Reading an antibody interface with HPr

The starting design is an antibody Fv that sits across the helices of the phosphocarrier protein HPr.

Target: MYSVEVMLQNESGLHARPASQFVFISSKYKSTITVVKDGKEYNGKSILGILSMGAIKGVKLIIKAEGEDEKEAVEALVSIINSNFGE

Starting design: VH: QVQLVQSGAEVKKPGSSVKVSCKASGGTFRSNDISWVRQAPGQGLEYLGEVLHGPAYKNYNKKFKGRVTITADKSTSTAYMELSSLRSEDTAVYYCARIEFSLLEPEALFDYWGQGTMVTVSS VL: DVVMTQSPLSLPVTLGQPASISCRSSQSLEDSDGNNSLNWFQQRPGQSPRRLIYKASKRASGVPDRFSGSGSGTDFTLKISRVEAEDVGVYYCMQYLYVQTTFGQGTKLEIK

Modelled complex:
Amino acid sequence: MYSVEVMLQNESGLHARPASQFVFISSKYKSTITVVKDGKEYNGKSILGILSMGAIKGVKLIIKAEGEDEKEAVEALVSIINSNFGE
Amino acid sequence: QVQLVQSGAEVKKPGSSVKVSCKASGGTFRSNDISWVRQAPGQGLEYLGEVLHGPAYKNYNKKFKGRVTITADKSTSTAYMELSSLRSEDTAVYYCARIEFSLLEPEALFDYWGQGTMVTVSS
Amino acid sequence: DVVMTQSPLSLPVTLGQPASISCRSSQSLEDSDGNNSLNWFQQRPGQSPRRLIYKASKRASGVPDRFSGSGSGTDFTLKISRVEAEDVGVYYCMQYLYVQTTFGQGTKLEIK
């Protein structure tokens, strides 16, 4: 299992286009991907799950993955978050 | 409406490199999310790779073993694909295609394609 | 890598008749929300590919309603209810659920 804590810095947070981009990248990996917000877990491969988080700018998230490509998956997701989803 | 305009045809020698550009214009489109696909004469479509937001996310077809480099320049709305160590088998039309993300249609769907760039590798 | 297998590879059709193209994947294309990550493209002679269908069954903007997609999991179908002369070209399925995006071999549709 591999996990990293990150903070959303983009204006939209994990809504609309950023949410779609996040799920797209997550779905590419074989690992189970979980996003943790305020101690609650969400399926990182579910657009409905990610949208339901209500994650806005400034929120801290834990990105967790478990599987054969867990490190690559987390690093890819952290990279898109740290790029502010190109905002 | 969105348009993807690619650089012109190129003739290259084996062992050299080629860099094809793809400029997005029209509408309010401002995405750097581009995939690259090629088609050898009389053959099917072959995925090369994709980039989301420059260095943030990249994926390359392993077949090319690091010969492909895909980059983007947000300020000019232009994506680039560079293929190094060219071989005669790399003779093909090279296409760029957009990856669009939208909440209403959360799509990585290749909704717009460039006109294609013919790259001919011969001595 | 996920292998995408189309059949038939060549499809001669009489004008005005229906056409059906099959695409099978070596692995399920169903994502965690139940959607299938499969697109269909049309490439007319001398032209760039054009998106027809996304998420297996949803028609792209500007695509005539005579085109429809169906299927789930590993088996998918593109149907043209009444073939028109402008439908001549090569049709490709593509999966994008897995890291290495892959295409079917293509199906060449011709008017006989």
């Amino acid at each position: 299992m591999y996990s990293v804590e990150v903070m959303l810095q983009n204006e939209s947070g994990l809504h609309a286009r950023p949410a779609s981009q996040f799920v797209f990248i997550s779905s590419k990996y074989k690992s189970t991907i979980t996003v943790v917000k305020d101690g609650k877990e969400y399926n990182g491969k579910s657009i409905l799950g990610i949208l339901s988080m209500g994650a806005i700018k400034g929120v801290k998230l834990i990105i967790k993955a478990e599987g054969e490509d867990e490190k690559e998956a987390v690093e890819a997701l952290v990279s898109i978050i740290n790029s502010n989803f190109g905002e | 409406q969105v348009q993807l305009v690619q650089s012109g045809a190129e003739v290259k020698k084996p062992g050299s490199s080629v860099k094809v550009s793809c400029k997005a214009s029209g509408g309010t489109f401002r995405s750097n999310d581009i995939s690259w696909v090629r088609q050898a004469p009389g053959q099917g479509l072959e995925y090369l790779g994709e980039v989301l937001h420059g260095p943030a996310y990249k994926n390359y077809n392993k077949k090319f073993k690091g010969r492909v480099t895909i980059t983007a320049d947000k300020s000019t709305s232009t994506a680039y694909m560079e293929l190094s160590s060219l071989r005669s088998e790399d003779t093909a039309v090279y296409y760029c295609a957009r990856i669009e993300f939208s909440l209403l249609e959360p799509e990585a769907l290749f909704d717009y394609w460039g006109q294609g760039t013919m790259v001919t590798v011969s001595s | 890598d996920v292998v995408m297998t189309q059949s038939p590879l060549s499809l001669p059709v009489t004008l005005g008749q229906p056409a059906s193209i099959s695409c099978r994947s070596s692995q399920s294309l169903e994502d965690s929300d139940g959607n299938n990550s499969l697109n269909w493209f049309q490439q007319r002679p001398g032209q760039s590919p054009r998106r027809l269908i996304y998420k297996a069954s949803k028609r792209a903007s500007g695509v005539p309603d005579r085109f429809s997609g169906s299927g789930s999991g590993t088996d998918f179908t593109l149907k043209i209810s009444r073939v028109e002369a402008e439908d001549v070209g090569v049709y490709y399925c593509m999966q994008y659920l897995y890291v290495q995006t892959t295409f079917g071999q293509g199906t060449k549709l011709e008017i006989k």

Antibody residues are marked HC (heavy chain) or LC (light chain) and numbered sequentially along each chain; unmarked residues are HPr's. All structures and binding effects here are computed, and would take experiments to confirm.

HC Leu52, HC Tyr57 and HC Phe101 cover a hydrophobic patch around Phe24 and Ile25. On its flanks, HC Asp33 forms a salt bridge with Arg17, and HC Glu50 with Lys28. Each variant is built on the best design so far, the template.

Q: Do HC Glu50→Gly and HC Phe101→Glu weaken the interaction?

A: Yes, it is predicted to weaken greatly, and no reliable pose emerges. The changes remove the acid paired with Lys28 and the ring lying against Arg17, Ser20, Gln21 and Phe24. Either loss could be responsible.

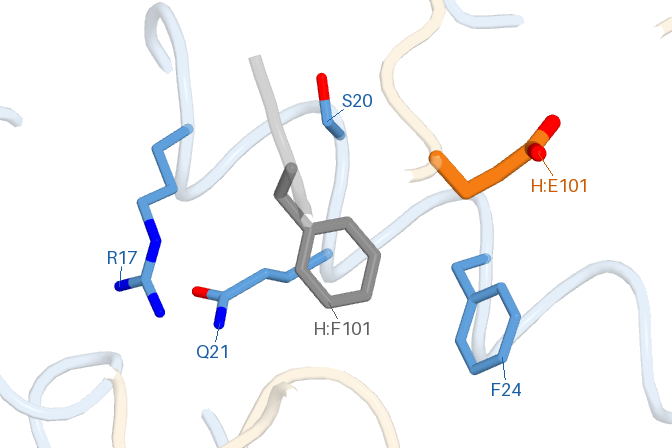
HC Phe101→Glu is laid onto the earlier pose beside Arg17, Ser20, Gln21 and Phe24, with the old side chain gray, the new orange and the target blue. Only one of the repeated predictions is pictured each time, with dashes for its possible hydrogen bonds; the discussion ignores those that don't recur across predictions.

Q: HC His53→Ser with LC Tyr98→Lys: good idea or bad for binding?

A: Good idea; predicted affinity rises, and this becomes the template. Serine keeps histidine's hydrogen bonds to Gln21 and the Phe85 backbone, perhaps fitting more easily. Lysine gives up a backbone hydrogen bond to Lys28, while LC Asp33 gains contact with Leu48.

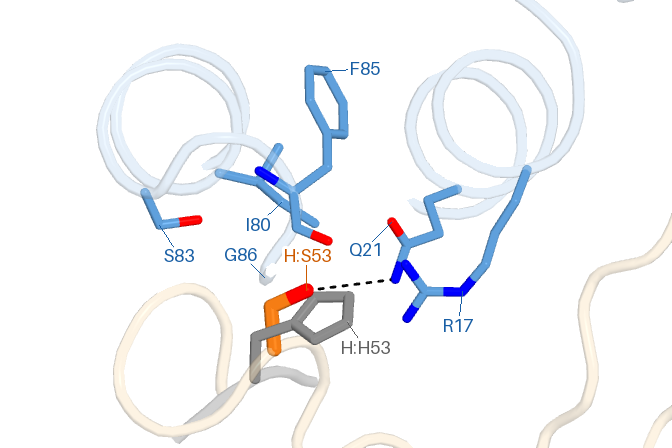
HC His53→Ser is shown near Gln21, Ile80 and Phe85.

Q: With HC Leu52→Asp, HC Phe101→Tyr, HC Leu109→Ile and LC Lys98→Ala, is binding less or more avid?

A: Far less avid in the model, with no dependable placement. All three original HC residues touch Phe24. Burying aspartate's charge against that hydrophobic surface is one plausible cost.

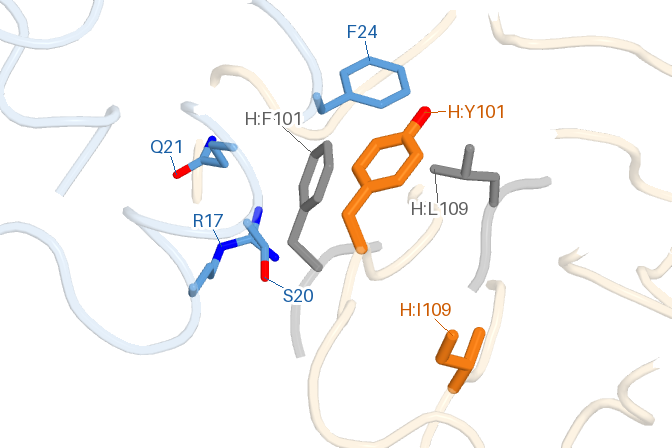
HC Phe101→Tyr and HC Leu109→Ile appear with Gln21 and Phe24.

Q: If we make HC Tyr57→Arg and LC Val99→Ile, do we lose affinity?

A: Yes, predicted affinity falls steeply, and the pose is uncertain. The valine only grazes Lys28, whereas the tyrosine rests on Ile25 and Ala76, nonpolar partners that probably suit arginine poorly.

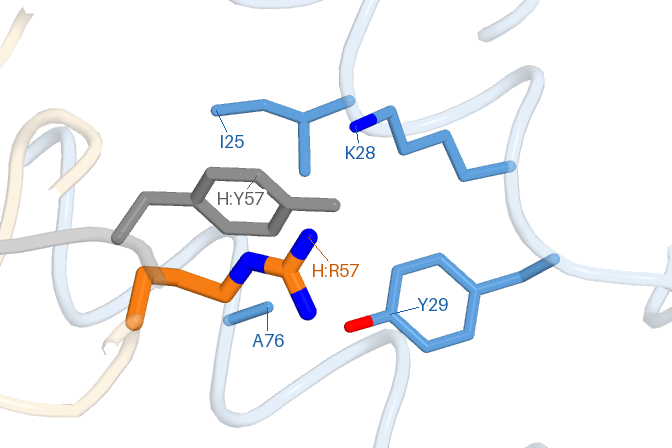
HC Tyr57→Arg is shown near Ile25 and Ala76.

Q: Do HC Leu52→Met, HC Ser53→Val, HC Phe101→Lys and LC Ser32→His weaken the interaction?

A: Yes, the modelled interaction weakens. Methionine still covers Phe24 and Ile25, but valine loses the hydrogen bonds to Gln21 and Phe85, and histidine the one to Asn43. Of the ring's partners, lysine retains only Phe24.

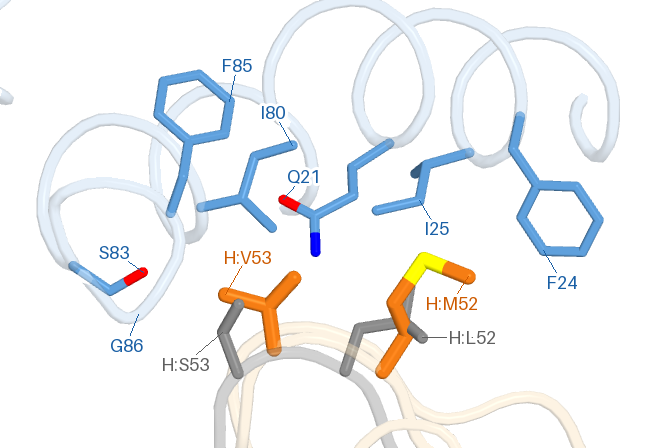
HC Ser53→Val and HC Leu52→Met appear with Gln21, Phe24 and Phe85.

Q: HC Ser53→Lys with LC Asp33→Ser: good idea or bad?

A: Bad idea; predicted binding drops sharply, leaving no trustworthy pose. Both changes may disturb polar anchors: the original serine bonds to Gln21 and Phe85, the aspartate to Ser46 and the Ile47 backbone.

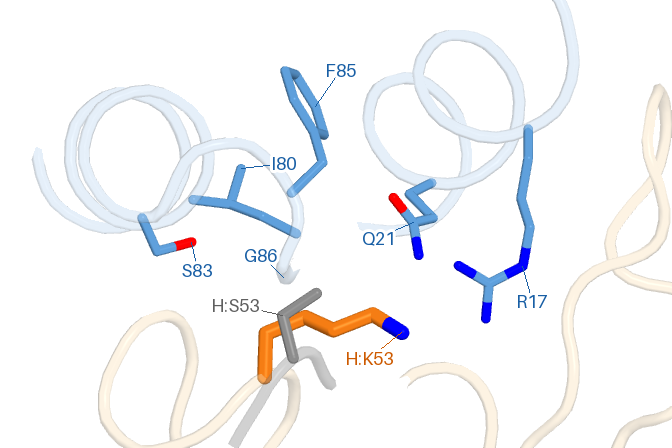
HC Ser53→Lys is shown near Gln21 and Phe85.

Q: With HC Leu103→Met, HC Pro106→Ser, LC Asp33→Tyr and LC Leu97→Tyr, is binding less or more avid?

A: Much less avid, by prediction. The antibody shifts, and LC Tyr33 meets Thr32, Asn43 and Lys45 instead of bonding to Ser46 and Ile47. Methionine reaches Leu51 and LC Tyr97 bonds to Glu68, but HC Phe101 loses Arg17 and Gln21.

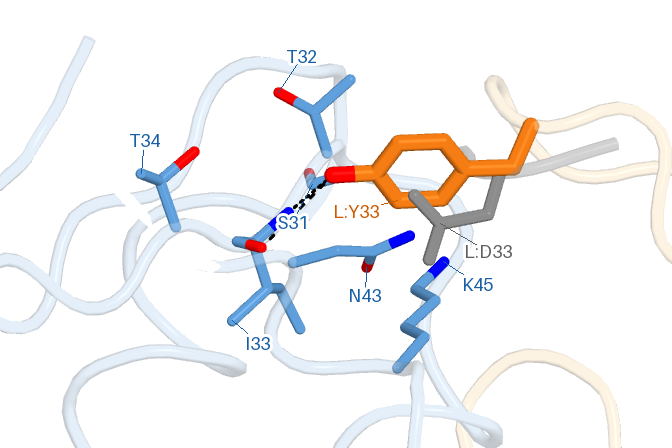
LC Asp33→Tyr appears near Thr32, Asn43 and Lys45, with the old binder laid onto the new pose.

Q: If we make HC Arg30→Ser and LC Asp33→Leu, do we lose affinity?

A: Yes, computed affinity falls heavily. Removing a positive charge beside Arg17 should ease repulsion, but leucine's side chain cannot hydrogen-bond to Ser46 or Ile47. That loss probably dominates.

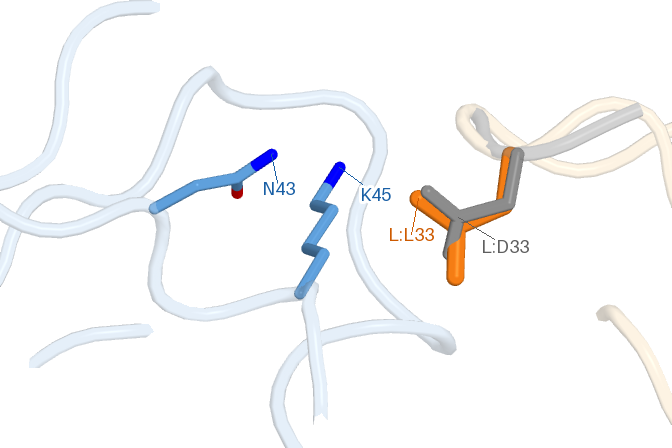
LC Asp33→Leu appears near Asn43 and Lys45, with the old binder laid onto the new pose.

Q: Do HC Phe101→Tyr and HC Pro106→His weaken the interaction?

A: Yes, it is predicted to weaken. Tyrosine keeps phenylalanine's partners and histidine reaches Ile47, so local contacts offer little explanation. Hydrogen bonds lost elsewhere, to Gln21, Phe85 and Gly86, may matter.

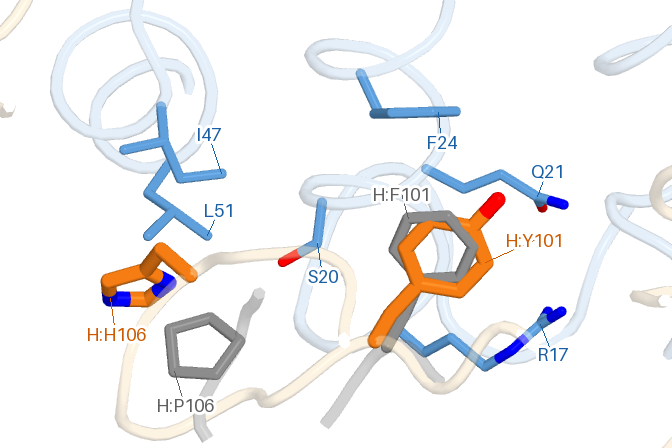
HC Phe101→Tyr and HC Pro106→His appear with Phe24 and Ile47.

Q: HC Tyr57→Phe with HC Leu103→Glu: good idea or bad?

A: Neither, really. Predicted binding holds steady, and the template stays. Phenylalanine keeps Ile25 and Ala76 and adds Lys28 and Tyr29, suggesting the hydroxyl is dispensable. Glutamate only skims Ala16, where leucine rests.

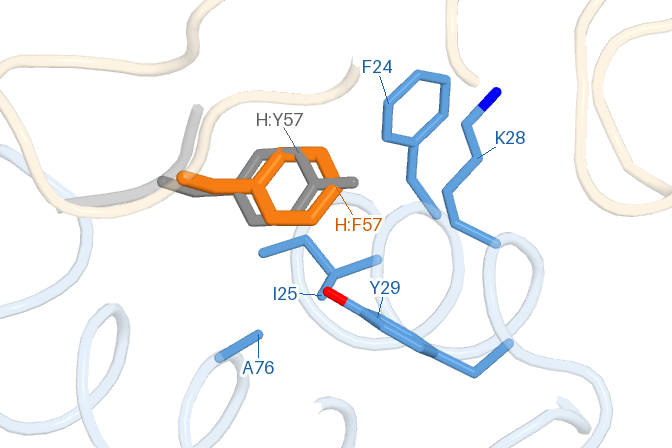
HC Tyr57→Phe is shown near Ile25, Tyr29 and Ala76.

Q: With HC Pro106→Ile and LC Val99→Lys, is binding less or more avid?

A: More avid in the model, making this the template. Isoleucine reaches Val23 and Phe24, where proline has no lasting contact. Lysine settles against Lys28 with a backbone-to-backbone hydrogen bond. Either added contact may help.

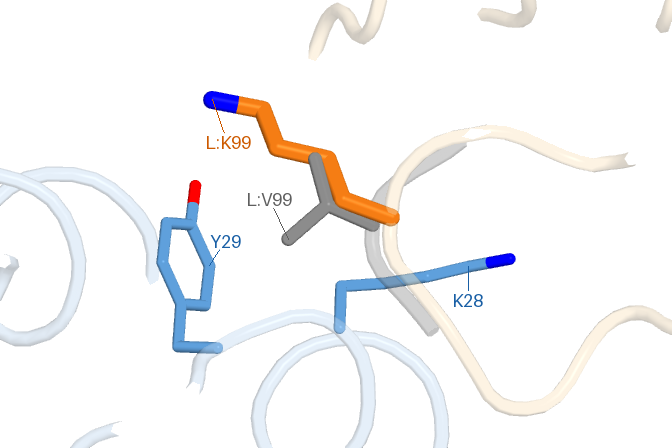
LC Val99→Lys is shown near Lys28 and Tyr29.

Q: If we make HC Ala56→Tyr, HC Phe101→Tyr, HC Leu109→Ile and LC Asp33→His, do we lose affinity?

A: Yes, predicted affinity plunges, with no convincing pose. Tyrosine may crowd the spot where alanine's backbone bonds to Ser79, and histidine replaces the acid holding Ser46 and Ile47.

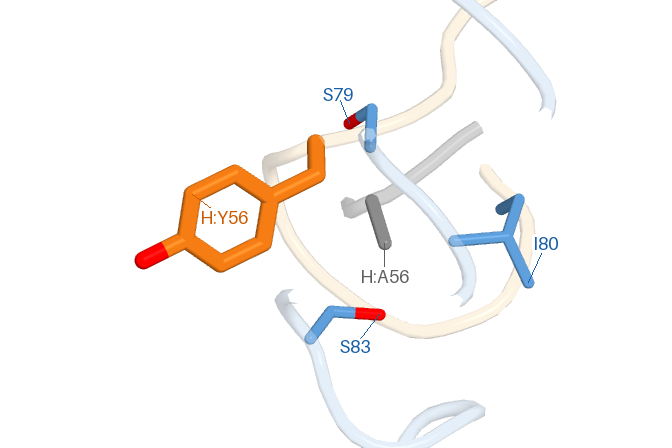
HC Ala56→Tyr is shown near Ser79, Ile80 and Ser83.

Q: Do HC Ser53→Tyr and HC Ala56→Phe weaken the interaction?

A: Yes, the computed interaction weakens. Tyrosine loses serine's hold on Gln21, Ile80 and Phe85, while phenylalanine trades the Ser79 bond for contact with Ser83. The antibody shifts and loses its Arg17 salt bridge, suggesting too little room for both rings.

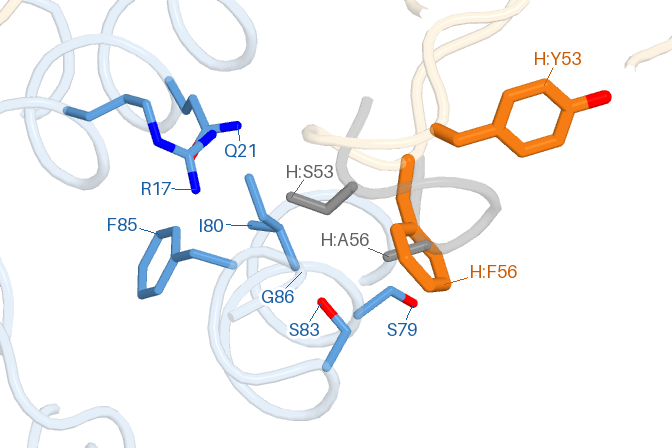
HC Ser53→Tyr and HC Ala56→Phe appear with Ser79, Ser83 and Phe85.

Q: HC Ser53→Gln, HC Ser102→Leu, LC Ser32→Thr and LC Lys99→Trp: good idea or bad?

A: Neither; expected binding is about level, so the template stands. Glutamine loses serine's hydrogen bonds, while tryptophan spreads over Lys28, Tyr29 and Lys30, possibly compensating. Leucine and threonine merely brush the target.

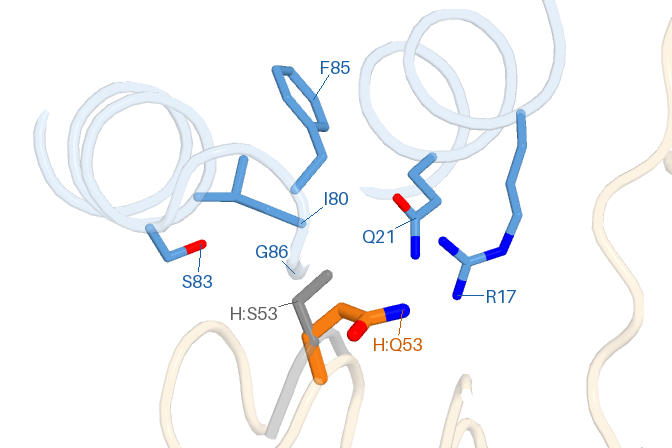
HC Ser53→Gln is shown near Gln21 and Phe85.

Q: With HC Ser31→Asp, HC Asp33→Val, HC Ser53→Val and LC Leu97→Phe, is binding less or more avid?

A: Far less avid, by prediction. HC Asp31 takes over the bonds to Arg17 and Gln21, and phenylalanine reaches Tyr29, but the pose moves. HC Val53 disengages, and HC Glu50 and HC Leu52 leave Phe24, a likely cost.

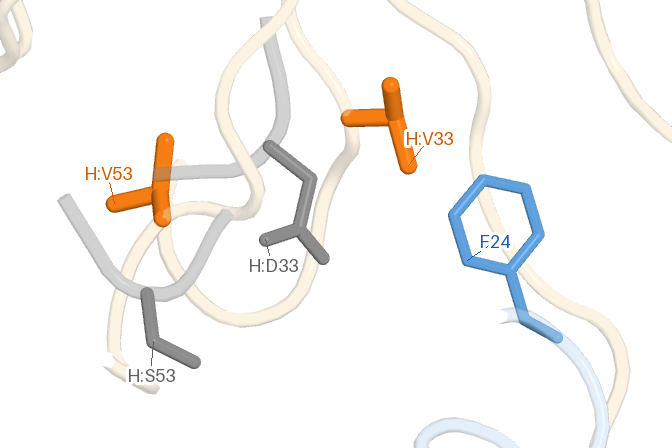
HC Ser53→Val and HC Asp33→Val appear with Phe24, the old binder laid onto the new pose.

Q: If we make HC Ser31→Asn, HC Pro55→Tyr, HC Leu103→Asp and LC Ser32→Asp, do we lose affinity?

A: No, we gain predicted affinity, and this becomes the template. HC Asp103 keeps Ala16 and adds a hydrogen bond to the Arg17 backbone. LC Asp32 bonds to Asn43 and lies against Lys45 and Ser46. Asparagine and tyrosine make only glancing contact, so the acids, each beside a basic residue, seem likelier contributors.

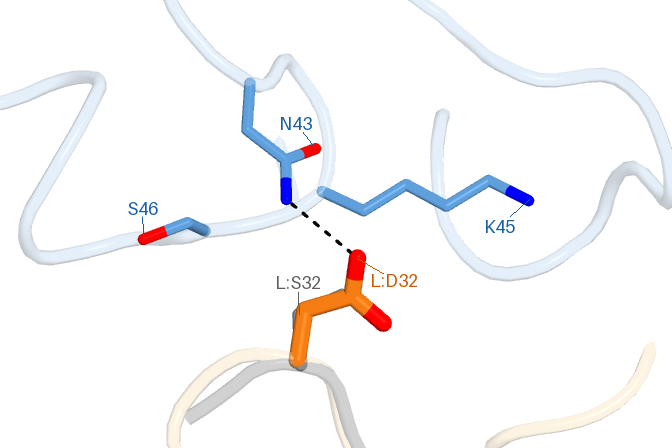
LC Ser32→Asp is shown near Asn43, Lys45 and Ser46.

Q: Do HC Tyr57→Phe and HC Phe101→Leu weaken the interaction?

A: Yes, it weakens in the model. HC Phe57 loses Ala76, and leucine swaps packing against Arg17 for a backbone hydrogen bond. Since HC Phe57 is tolerated in an earlier variant, losing the flat ring at HC 101 is the stronger suspect.

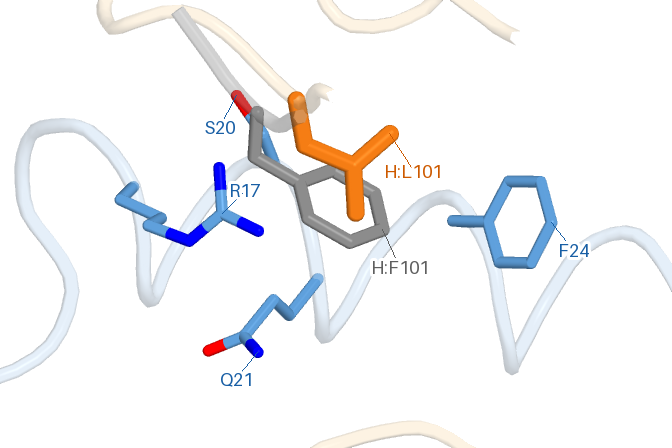
HC Phe101→Leu is shown near Arg17, Gln21 and Phe24.

Q: HC Ala56→Ser, HC Phe101→Arg, LC Lys99→Phe and LC Thr101→Trp: good idea or bad?

A: Bad idea; predicted binding drops steeply. Arginine loses Gln21 and Arg17, perhaps through charge repulsion, and serine bonds to Ser83 instead of Ser79. Phenylalanine keeps Lys28 and tryptophan reaches Phe24, but LC Tyr96 loses its bond to Lys28.

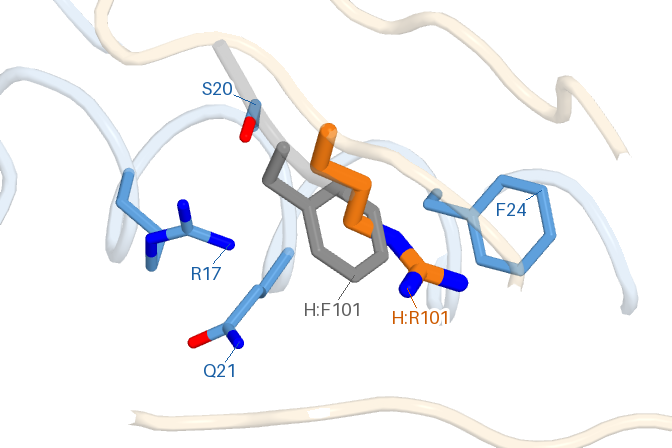
HC Phe101→Arg is shown near Arg17, Ser20 and Phe24.

The best design, predicted to bind far better than the start, carries HC Ser31→Asn, HC His53→Ser, HC Pro55→Tyr, HC Leu103→Asp, HC Pro106→Ile, LC Ser32→Asp, LC Tyr98→Lys and LC Val99→Lys.

Final design: VH: QVQLVQSGAEVKKPGSSVKVSCKASGGTFRNNDISWVRQAPGQGLEYLGEVLSGYAYKNYNKKFKGRVTITADKSTSTAYMELSSLRSEDTAVYYCARIEFSDLEIEALFDYWGQGTMVTVSS VL: DVVMTQSPLSLPVTLGQPASISCRSSQSLEDDDGNNSLNWFQQRPGQSPRRLIYKASKRASGVPDRFSGSGSGTDFTLKISRVEAEDVGVYYCMQYLKKQTTFGQGTKLEIK

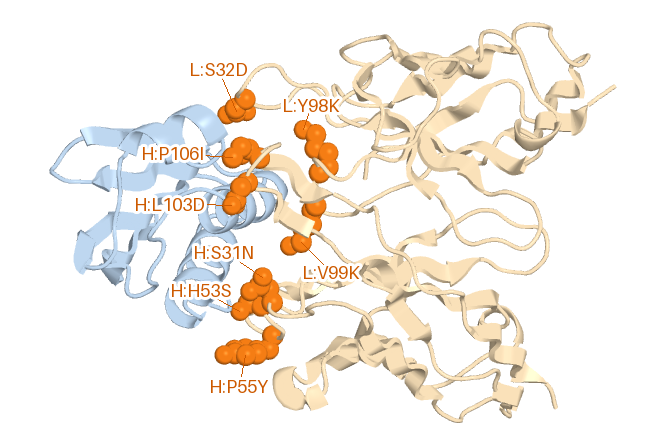
The final complex shows HPr in pale blue and the antibody in pale orange, with side chains that differ from the start as orange spheres.

Because changes always come in groups, individual preferences are inferences. The predictions favor a hydrophobic center over Phe24 and Ile25: phenylalanine at HC 101, leucine at HC 52 and an aromatic ring at HC 57. HC Ile106 adds nonpolar contact, with Ile47 in the final model, and LC Lys99 lies along Lys28.

Around that center, they favor short acids that accept hydrogen bonds: LC Asp33 at Ser46 and Ile47, LC Asp32 at Asn43, HC Asp33 at Gln21 and HC Asp103 at the Arg17 backbone. Small residues suit HC 53 and HC 56, although glutamine is tolerated at HC 53 in one combination.

The predictions argue against charge in the hydrophobic center and rings at HC 56. Above all, they favor keeping HC Phe101 and LC Asp33, since every variant replacing either fares worse.